# Mutating a minibinder against HuvX

The target is the heme utilization protein HuvX from Pseudomonadota.

Target sequence: MTGTSETASPRPPLAERLARNADGILEQIAAEYGVSTLDVVRALPGEHRALVDGTRFADVMAAIGEWGAILFIVHTRHIVLECEGVLPPGTFGRGYYNIHGDSPIGGHIRAEGCKTIAFVSRPFMGRESRSVQFFSEDGEAMFKIFVRRDEARNLIADQVARFDALRGELSR

Starting binder sequence: MKLTRKQAVDRASKNLNEQFLFQDYKEEKKEFDKAVKAFRKTGSKEAFQGIANFLKKYNALDLYPEFQ

Backbone model:
Amino acid sequence: MTGTSETASPRPPLAERLARNADGILEQIAAEYGVSTLDVVRALPGEHRALVDGTRFADVMAAIGEWGAILFIVHTRHIVLECEGVLPPGTFGRGYYNIHGDSPIGGHIRAEGCKTIAFVSRPFMGRESRSVQFFSEDGEAMFKIFVRRDEARNLIADQVARFDALRGELSR
Amino acid sequence: MKLTRKQAVDRASKNLNEQFLFQDYKEEKKEFDKAVKAFRKTGSKEAFQGIANFLKKYNALDLYPEFQ
Repeated sequence: MTGTSETASPRPPLAERLARNADGILEQIAAEYGVSTLDVVRALPGEHRALVDGTRFADVMAAIGEWGAILFIVHTRHIVLECEGVLPPGTFGRGYYNIHGDSPIGGHIRAEGCKTIAFVSRPFMGRESRSVQFFSEDGEAMFKIFVRRDEARNLIADQVARFDALRGELSR
Repeated sequence: MKLTRKQAVDRASKNLNEQFLFQDYKEEKKEFDKAVKAFRKTGSKEAFQGIANFLKKYNALDLYPEFQ
């Protein structure tokens, strides 16, 4: 996959590029560099990400369930789906982590497919963002959970504190 | 990366329109669309600079070096 290097100036190494500017769509950066989306997250400056083993899936989901309403996102090459709500409690059954409750968010997640969980803090269109991203073995996001914004489009301070605390707890 | 001005705008438009799908960025989309419409109508260097100004304002100029 070297066709672009023959007709244009070489791109800087991925880590340098991300150190200059961590904004943008992670999936677009991954496609540009011929790597997985998780590879892009791994290449972020250390202060912008923390990685946790996917075996912590249920612990992470349970913790986020305490944050109040969040923004649940599925972003694939075919869909961008956004749903605001409280993350419901989950139960394991029939090979799924099943989320159901008094919330617009609900469904069935093949949690065993989650190999890496990433806590990502980075700009998005120049605004601070914080998300918990769940990656399968192919290095692509299964779904993401974003800290919500208030009416002034600032991150909700209590959720930021909870995000930072969970990241610190699980990254030890 | 030697893109024509039209090619540069096409690339920025394609990539940023994915960022604008997210619900919190509708105002940025309106601002960008206005700048792009001005360029597509006139083709002028001034209108091209207007898009570059948008990119700088929203932390994106170094992601689109063809506007520098």

Every structure and mutational effect described here comes from computational prediction, and none is measured.

## The first helix and the interface loops

What does L16K/F22I/Y25A/A60V do to the starting binder?

Prediction: The candidate ranks far lower and is dropped. In the parent sequence, binder Phe22 lies against target Ile73, His75, Val80 and Phe124, while binder Leu16 and Tyr25 both meet target Met125, and binder Ala60 only grazes the surface. The mutant cannot be placed reliably on HuvX. Disturbed hydrophobic packing is a plausible cause, but no single mutation can be blamed.

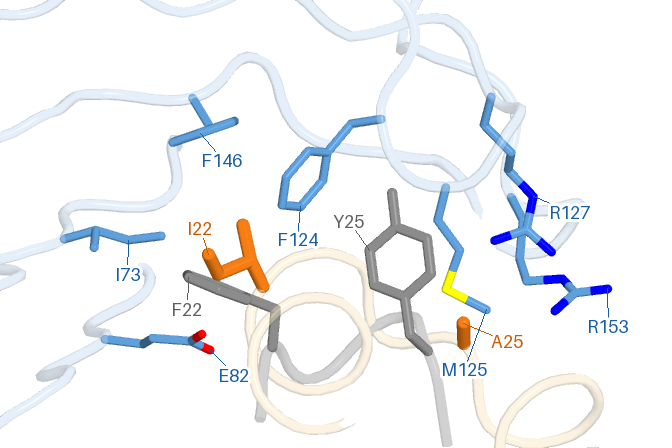
F22I and Y25A, with old side chains in gray, new ones in orange and target residues, including Ile73, Phe124 and Met125, in blue. Throughout, dashed lines are the polar contacts of just the one model drawn; a bond that most other predictions lack is treated as absent in the text.

How does Q19M/A60L fare?

Prediction: It is computed to be favorable and becomes the parent sequence. In the first helix, Met19 gives up glutamine's hydrogen bond to target Asp23 but still rests on target Gly24, Ile25, Phe124 and Met125. In a binder loop, Leu60 reaches target Asp23 and Met125, which alanine does not. Binder Tyr58 also gains a backbone hydrogen bond with target Gly126. The two nonpolar side chains probably suit this largely greasy patch, though the credit belongs to them jointly.

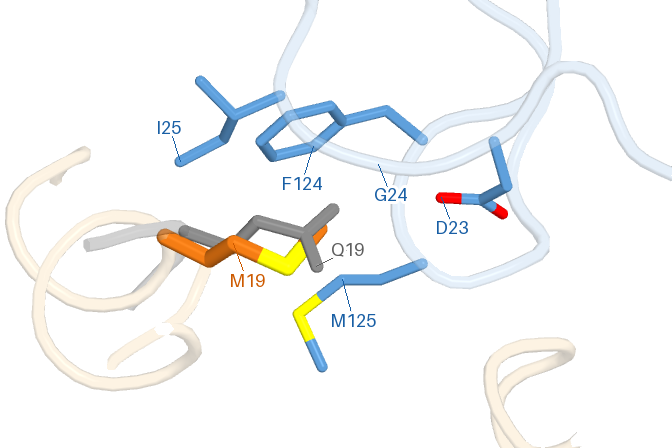
Q19M beside target Asp23, Gly24, Ile25, Phe124 and Met125.

What follows from Q7E/N15A/M19Q/Q23M?

Prediction: This combination ranks lower, so the parent sequence stays. Binder Gln19 recovers its hydrogen bond to target Asp23, and binder Met23 adds contact with target Leu71. Binder Ala15 keeps a backbone bond to target Gln28 but no longer packs against it, while position 7 remains off the interface. Poorer packing at 15 or the return of a polar group at 19 may outweigh the gains.

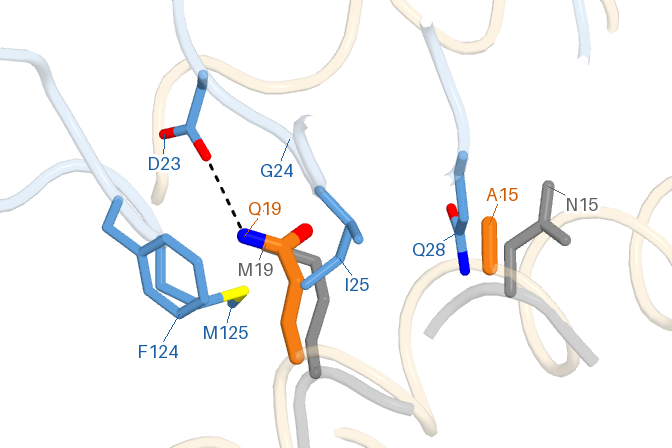
M19Q and N15A with target Asp23, Ile25, Gln28 and Met125.

Does M1L/Q7R, near the binder's N-terminus, make a difference?

Prediction: The ranking is essentially unchanged, and the pair is not kept. Binder Met1 only brushes target residues Ser5 to Ala8, and neither Leu1 nor Arg7 finds a lasting partner on HuvX.

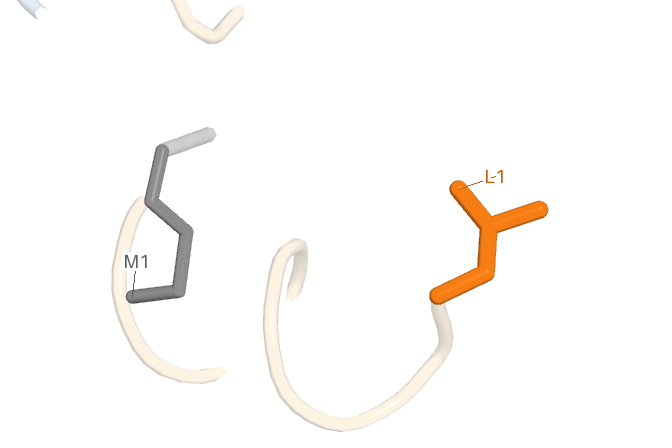
M1L, with the old binder laid onto the new pose and no target residue near enough to draw.

Where does N15I/E18Q/M19K/L60K land?

Prediction: It is computed to be strongly unfavorable. No dependable pose emerges, so the new contacts are unknown. In the parent sequence, Met19 and Leu60 both cover target Met125, and burying lysine charges there would probably be costly. The other two mutations alter binder residues that hydrogen-bond to target Gln28 and could also contribute.

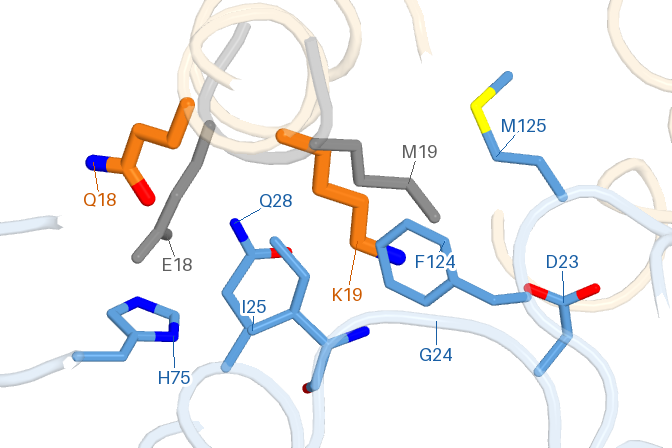
M19K and E18Q laid onto the earlier design's pose, near target Ile25, Gln28, His75 and Met125.

What about the two loop mutations Q23L/L63Q?

Prediction: They are predicted to weaken binding greatly. Binder Leu23 retains the backbone hydrogen bond to target Glu82 but loses the packing against it. Binder Gln63 trades leucine's contact with target Asn21 for a hydrogen bond to the backbone of target Asp23. Binder Asp62 also stops leaning on Asn21, and the bond from binder Tyr58 to target Gly126 disappears, suggesting that this edge of the interface loosens.

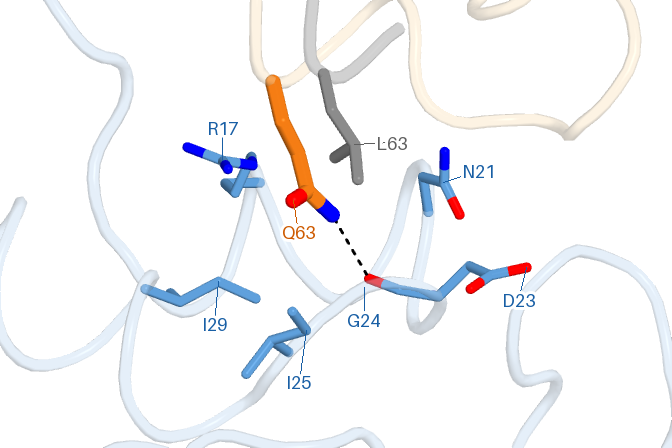
L63Q among target Arg17, Asn21, Asp23 and Ile25.

## Around target Phe124, Met125 and Gln28

How does the binder respond to Y25F, which removes a hydroxyl group?

Prediction: The effect is about neutral, and the parent sequence keeps tyrosine. In the loop after the first helix, Phe25 still sits against target Phe124 and Met125 and also meets Arg127. The hydroxyl makes no hydrogen bond to the target in this parent, which may be why it is dispensable.

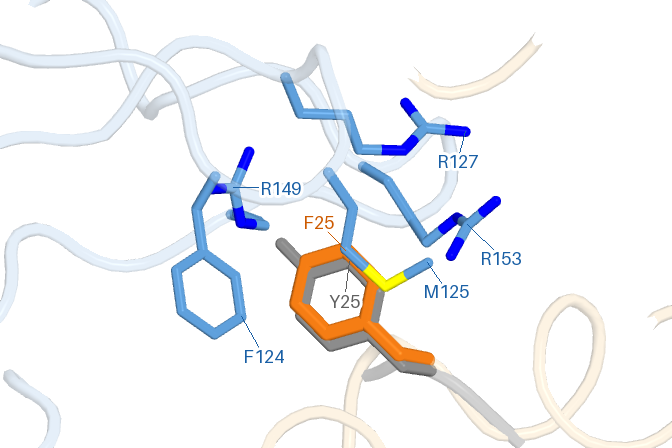
Y25F next to target Phe124, Met125 and Arg127.

What happens with E18Y in the first helix?

Prediction: The candidate ranks much lower. Binder Glu18 touches target Ile25 and hydrogen-bonds to target Gln28 and His75. Tyr18 lies against Ile25 and Gln28 but makes neither bond. This lone mutation isolates the position, and suggests that a compact, acidic hydrogen-bond acceptor fits here better than a bulky ring.

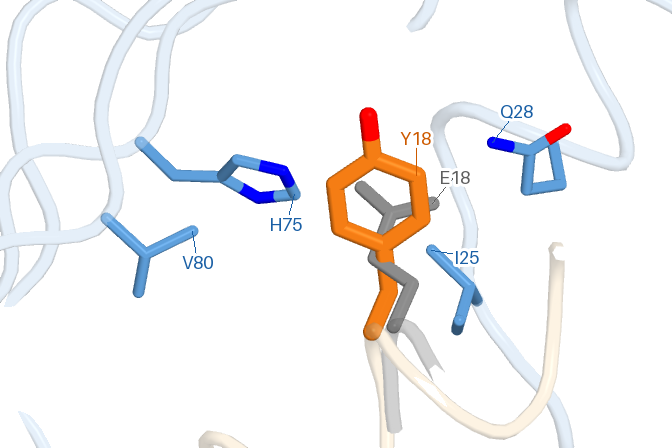
E18Y with target Ile25, Gln28, His75 and Val80.

How does Q7M/Y58L/N59E/D62T compare with the parent sequence?

Prediction: It is computed to be highly unfavorable. In the binder's third helix, Leu58 loses tyrosine's packing against target Met125, and binder Glu28 and Phe54 lose touch with that methionine too. Binder Glu59 lacks asparagine's hydrogen bond to target Asp23, a fellow acid that may repel it. Binder Thr62 bonds to target Asn21, and Met7 stays clear of the target. Uncovering Met125 is one likely cost.

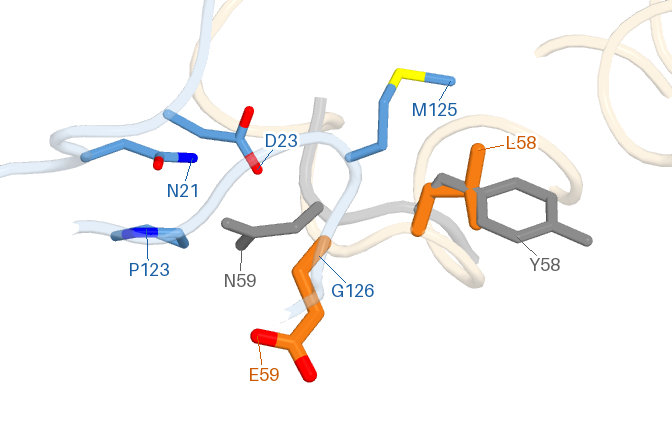
N59E and Y58L near target Asn21, Asp23, Met125 and Gly126.

What does the larger ring of Y58W do?

Prediction: It is expected to weaken binding. Binder Trp58 still contacts target Met125, but its backbone hydrogen bond to target Gly126 is gone, as is the bond between binder Asn59 and target Asp23. The indole may nudge this stretch of the binder out of position.

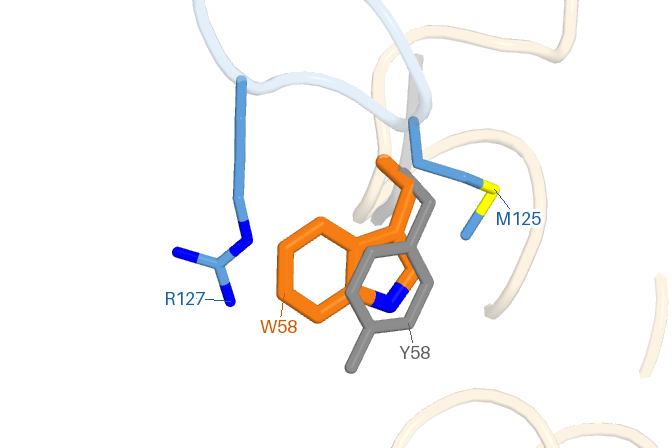
Y58W beside target Met125 and Arg127.

## The central loop and the binder's edges

What is the effect of M1Q/N15E/Q23P/Y25A?

Prediction: This candidate ranks far below the parent sequence. Proline has no backbone NH to donate, and binder Pro23 loses the backbone hydrogen bond to target Glu82. Binder Ala25 hardly reaches target Met125, and binder Leu60 comes away from target Asp23 and Met125. Binder Glu15 keeps only the backbone bond to target Gln28, and Gln1 has no stable contact. Proline is a reasonable suspect, but it is not tested alone.

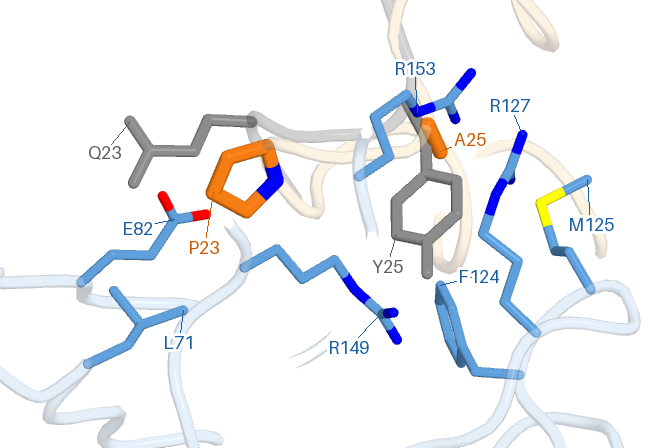
Y25A and Q23P with target Leu71, Glu82, Phe124 and Met125.

Does a positively charged side chain at the terminus, M1R, change anything?

Prediction: It ranks about level and is not carried forward. Binder Arg1 skims target Ala8 and Ser9, much as methionine skims the same tail. Such glancing contact seems to count for little.

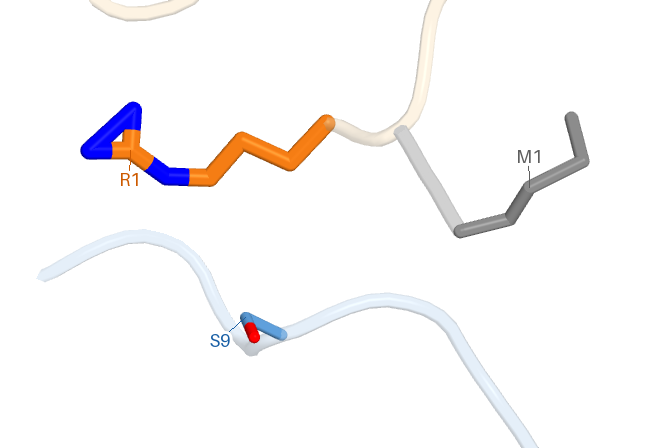
M1R near target Ser9, with the old binder laid onto the new pose.

How does M19L/D24Q/D62A/L63K turn out?

Prediction: It is predicted to weaken binding sharply. The mutations reshape binder Met19 in the hydrophobic patch, neutralize binder Asp24 beside target Arg153, and replace Asp62 and Leu63, which both rest on target Asn21. The resulting complex is too uncertain for its contacts to explain the drop.

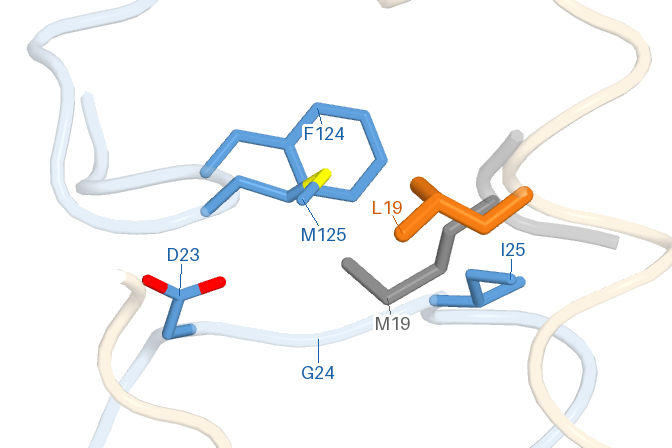
M19L with target Gly24, Ile25, Phe124 and Met125.

What comes of F22S/N59L?

Prediction: The pair is computed to be very unfavorable. Binder Phe22 spans target Ile73, His75, Val80, Glu82 and Phe124, whereas Ser22 only just reaches Glu82. The backbone bonds to target Gln28 and Glu82 vanish as well. Binder Leu59 keeps its backbone bond to target Asn21 but loses the hydrogen bond to target Asp23. Removing the ring from a broad, mostly nonpolar surface looks like the larger cost, although the two effects are not separated.

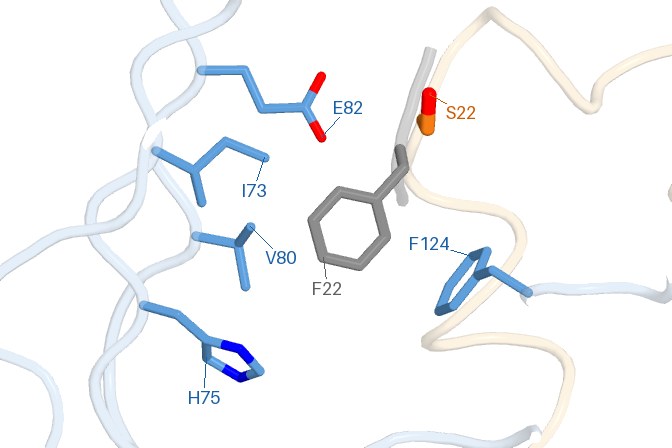
F22S facing target Ile73, His75, Val80, Glu82 and Phe124.

What does Y25A do by itself?

Prediction: It ranks higher and joins the parent sequence. Binder Ala25 keeps contact with target Phe124 and lets go of Met125. Its neighbors adjust: binder Asp24 gains packing against Phe124 and a backbone hydrogen bond to target Arg127, while binder Phe22 picks up target Ile25 and leaves Glu82 and Phe124. The small side chain may let the loop settle more comfortably. Y25A also appears in two much lower-ranked candidates, so their losses probably reflect the accompanying mutations.

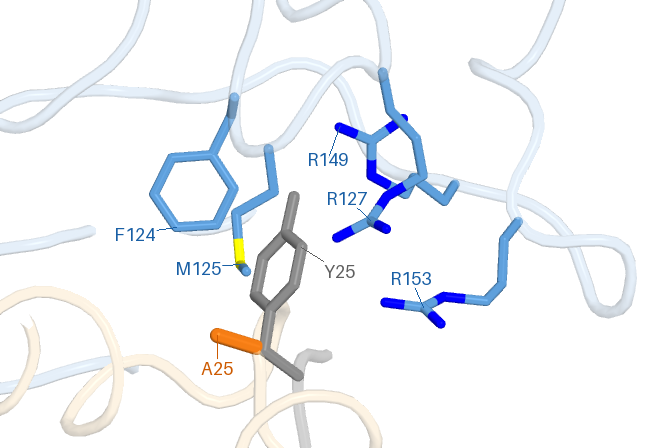
Y25A beside target Phe124, Met125, Arg127, Arg149 and Arg153.

## The helices and the polar rim

How does the new parent sequence take Y58E?

Prediction: The candidate ranks far lower. Binder Glu58 scarcely touches target Met125, where tyrosine packs, and the whole pose shifts. Binder Arg11 and Asn15 find target Glu32, but contacts with target Ile73, His75 and Glu82 are lost. Together with the leucine and tryptophan candidates, this suggests that position 58 suits an aromatic ring of about tyrosine's size.

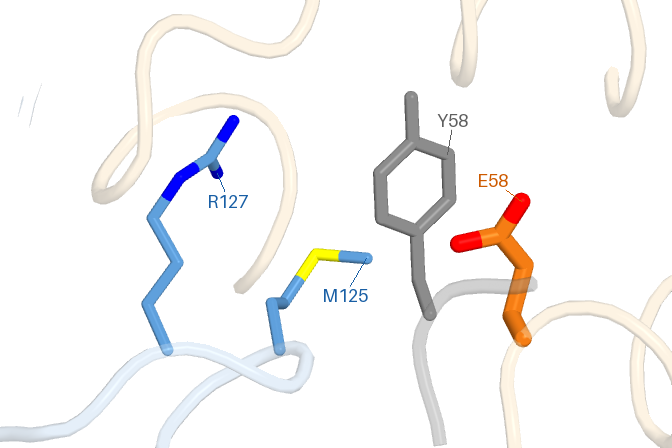
Y58E near target Met125 and Arg127.

Where does N15H/Q23E/A35L/N59H rank?

Prediction: It is predicted to strengthen binding, and all four mutations are carried forward. Binder His15 keeps the backbone bond to target Gln28, adds packing against it and hydrogen-bonds to target Glu32. Binder Glu23 and His59 retain only their backbone bonds, to target Glu82 and Asn21 respectively, and Leu35 sits outside the interface. Binder Phe22 regains target Phe124 and binder Leu60 regains target Asp23 and Met125, though binder Glu18 loses its bond to target His75. His15 offers a tempting explanation, but the gain belongs to the set.

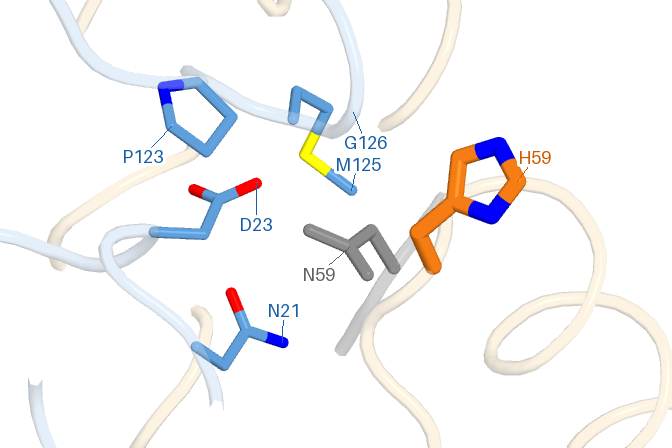
N59H with target Asn21, Asp23, Met125 and Gly126.

What is the result of K2A/E23D/E28D/L63M?

Prediction: It is computed to be strongly unfavorable and is discarded. In the second helix, binder Glu28 touches target Met125 and forms salt bridges with target Arg127 and Arg153, whereas the shorter Asp28 reaches only Arg127. Binder Asp23 brings its negative charge close to target Glu82. Binder Met63 adds contact with the target's own Asp23, and Ala2 has no steady partner. Lost reach and charge repulsion may both contribute, along with contacts lost by binder His15 and Glu18.

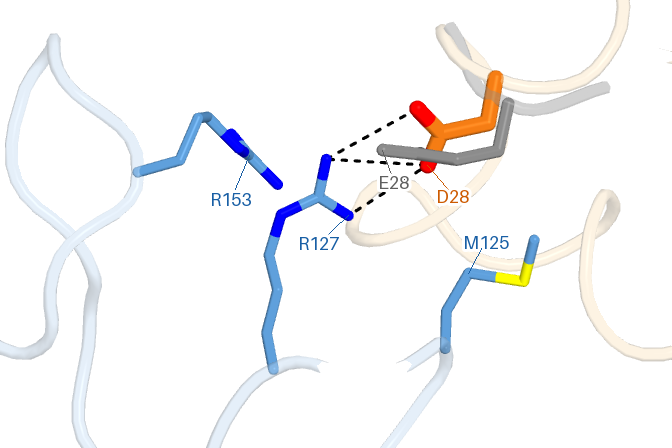
E28D beside target Met125, Arg127 and Arg153.

## The interface as a whole

The best design carries N15H/Q19M/Q23E/Y25A/A35L/N59H/A60L. It ranks far higher than the starting binder, and its interface is predicted with confidence.

Final binder sequence: MKLTRKQAVDRASKHLNEMFLFEDAKEEKKEFDKLVKAFRKTGSKEAFQGIANFLKKYHLLDLYPEFQ

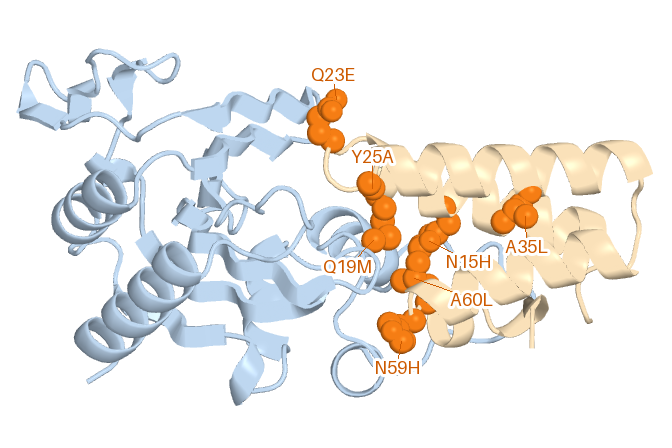
The final complex, with the target in pale blue, the binder in pale orange and side chains that differ from the start as orange spheres.

The predictions favor a binder that surrounds target Met125 with nonpolar side chains, here Met19, Phe20, Phe54, Tyr58 and Leu60. Tyrosine is preferred at 58 over both tryptophan and glutamate. Nearby, binder Phe22 covers target Ile25, Ile73, His75, Val80 and Phe124. Both candidates that replace this ring rank far lower, though each carries other mutations. More bulk is not always favored, since alanine outranks tyrosine at binder position 25.

Around this core, the favored binder has histidine at 15, reaching target Gln28 and Glu32, and glutamate rather than tyrosine at 18, even though that glutamate's hydrogen bonds do not persist in the final model. Binder Asp24 and Glu28 supply acids for target Arg127, Arg149 and Arg153, and binder positions 15, 23 and 59 hold on through backbone hydrogen bonds. Positions 1 and 7 seem to matter little.

The predictions argue against putting charge into the nonpolar cover of target Met125. With less certainty, because these mutations come in groups, they also disfavor shortening binder Glu28, replacing binder Leu63, and placing proline, leucine or aspartate at binder position 23.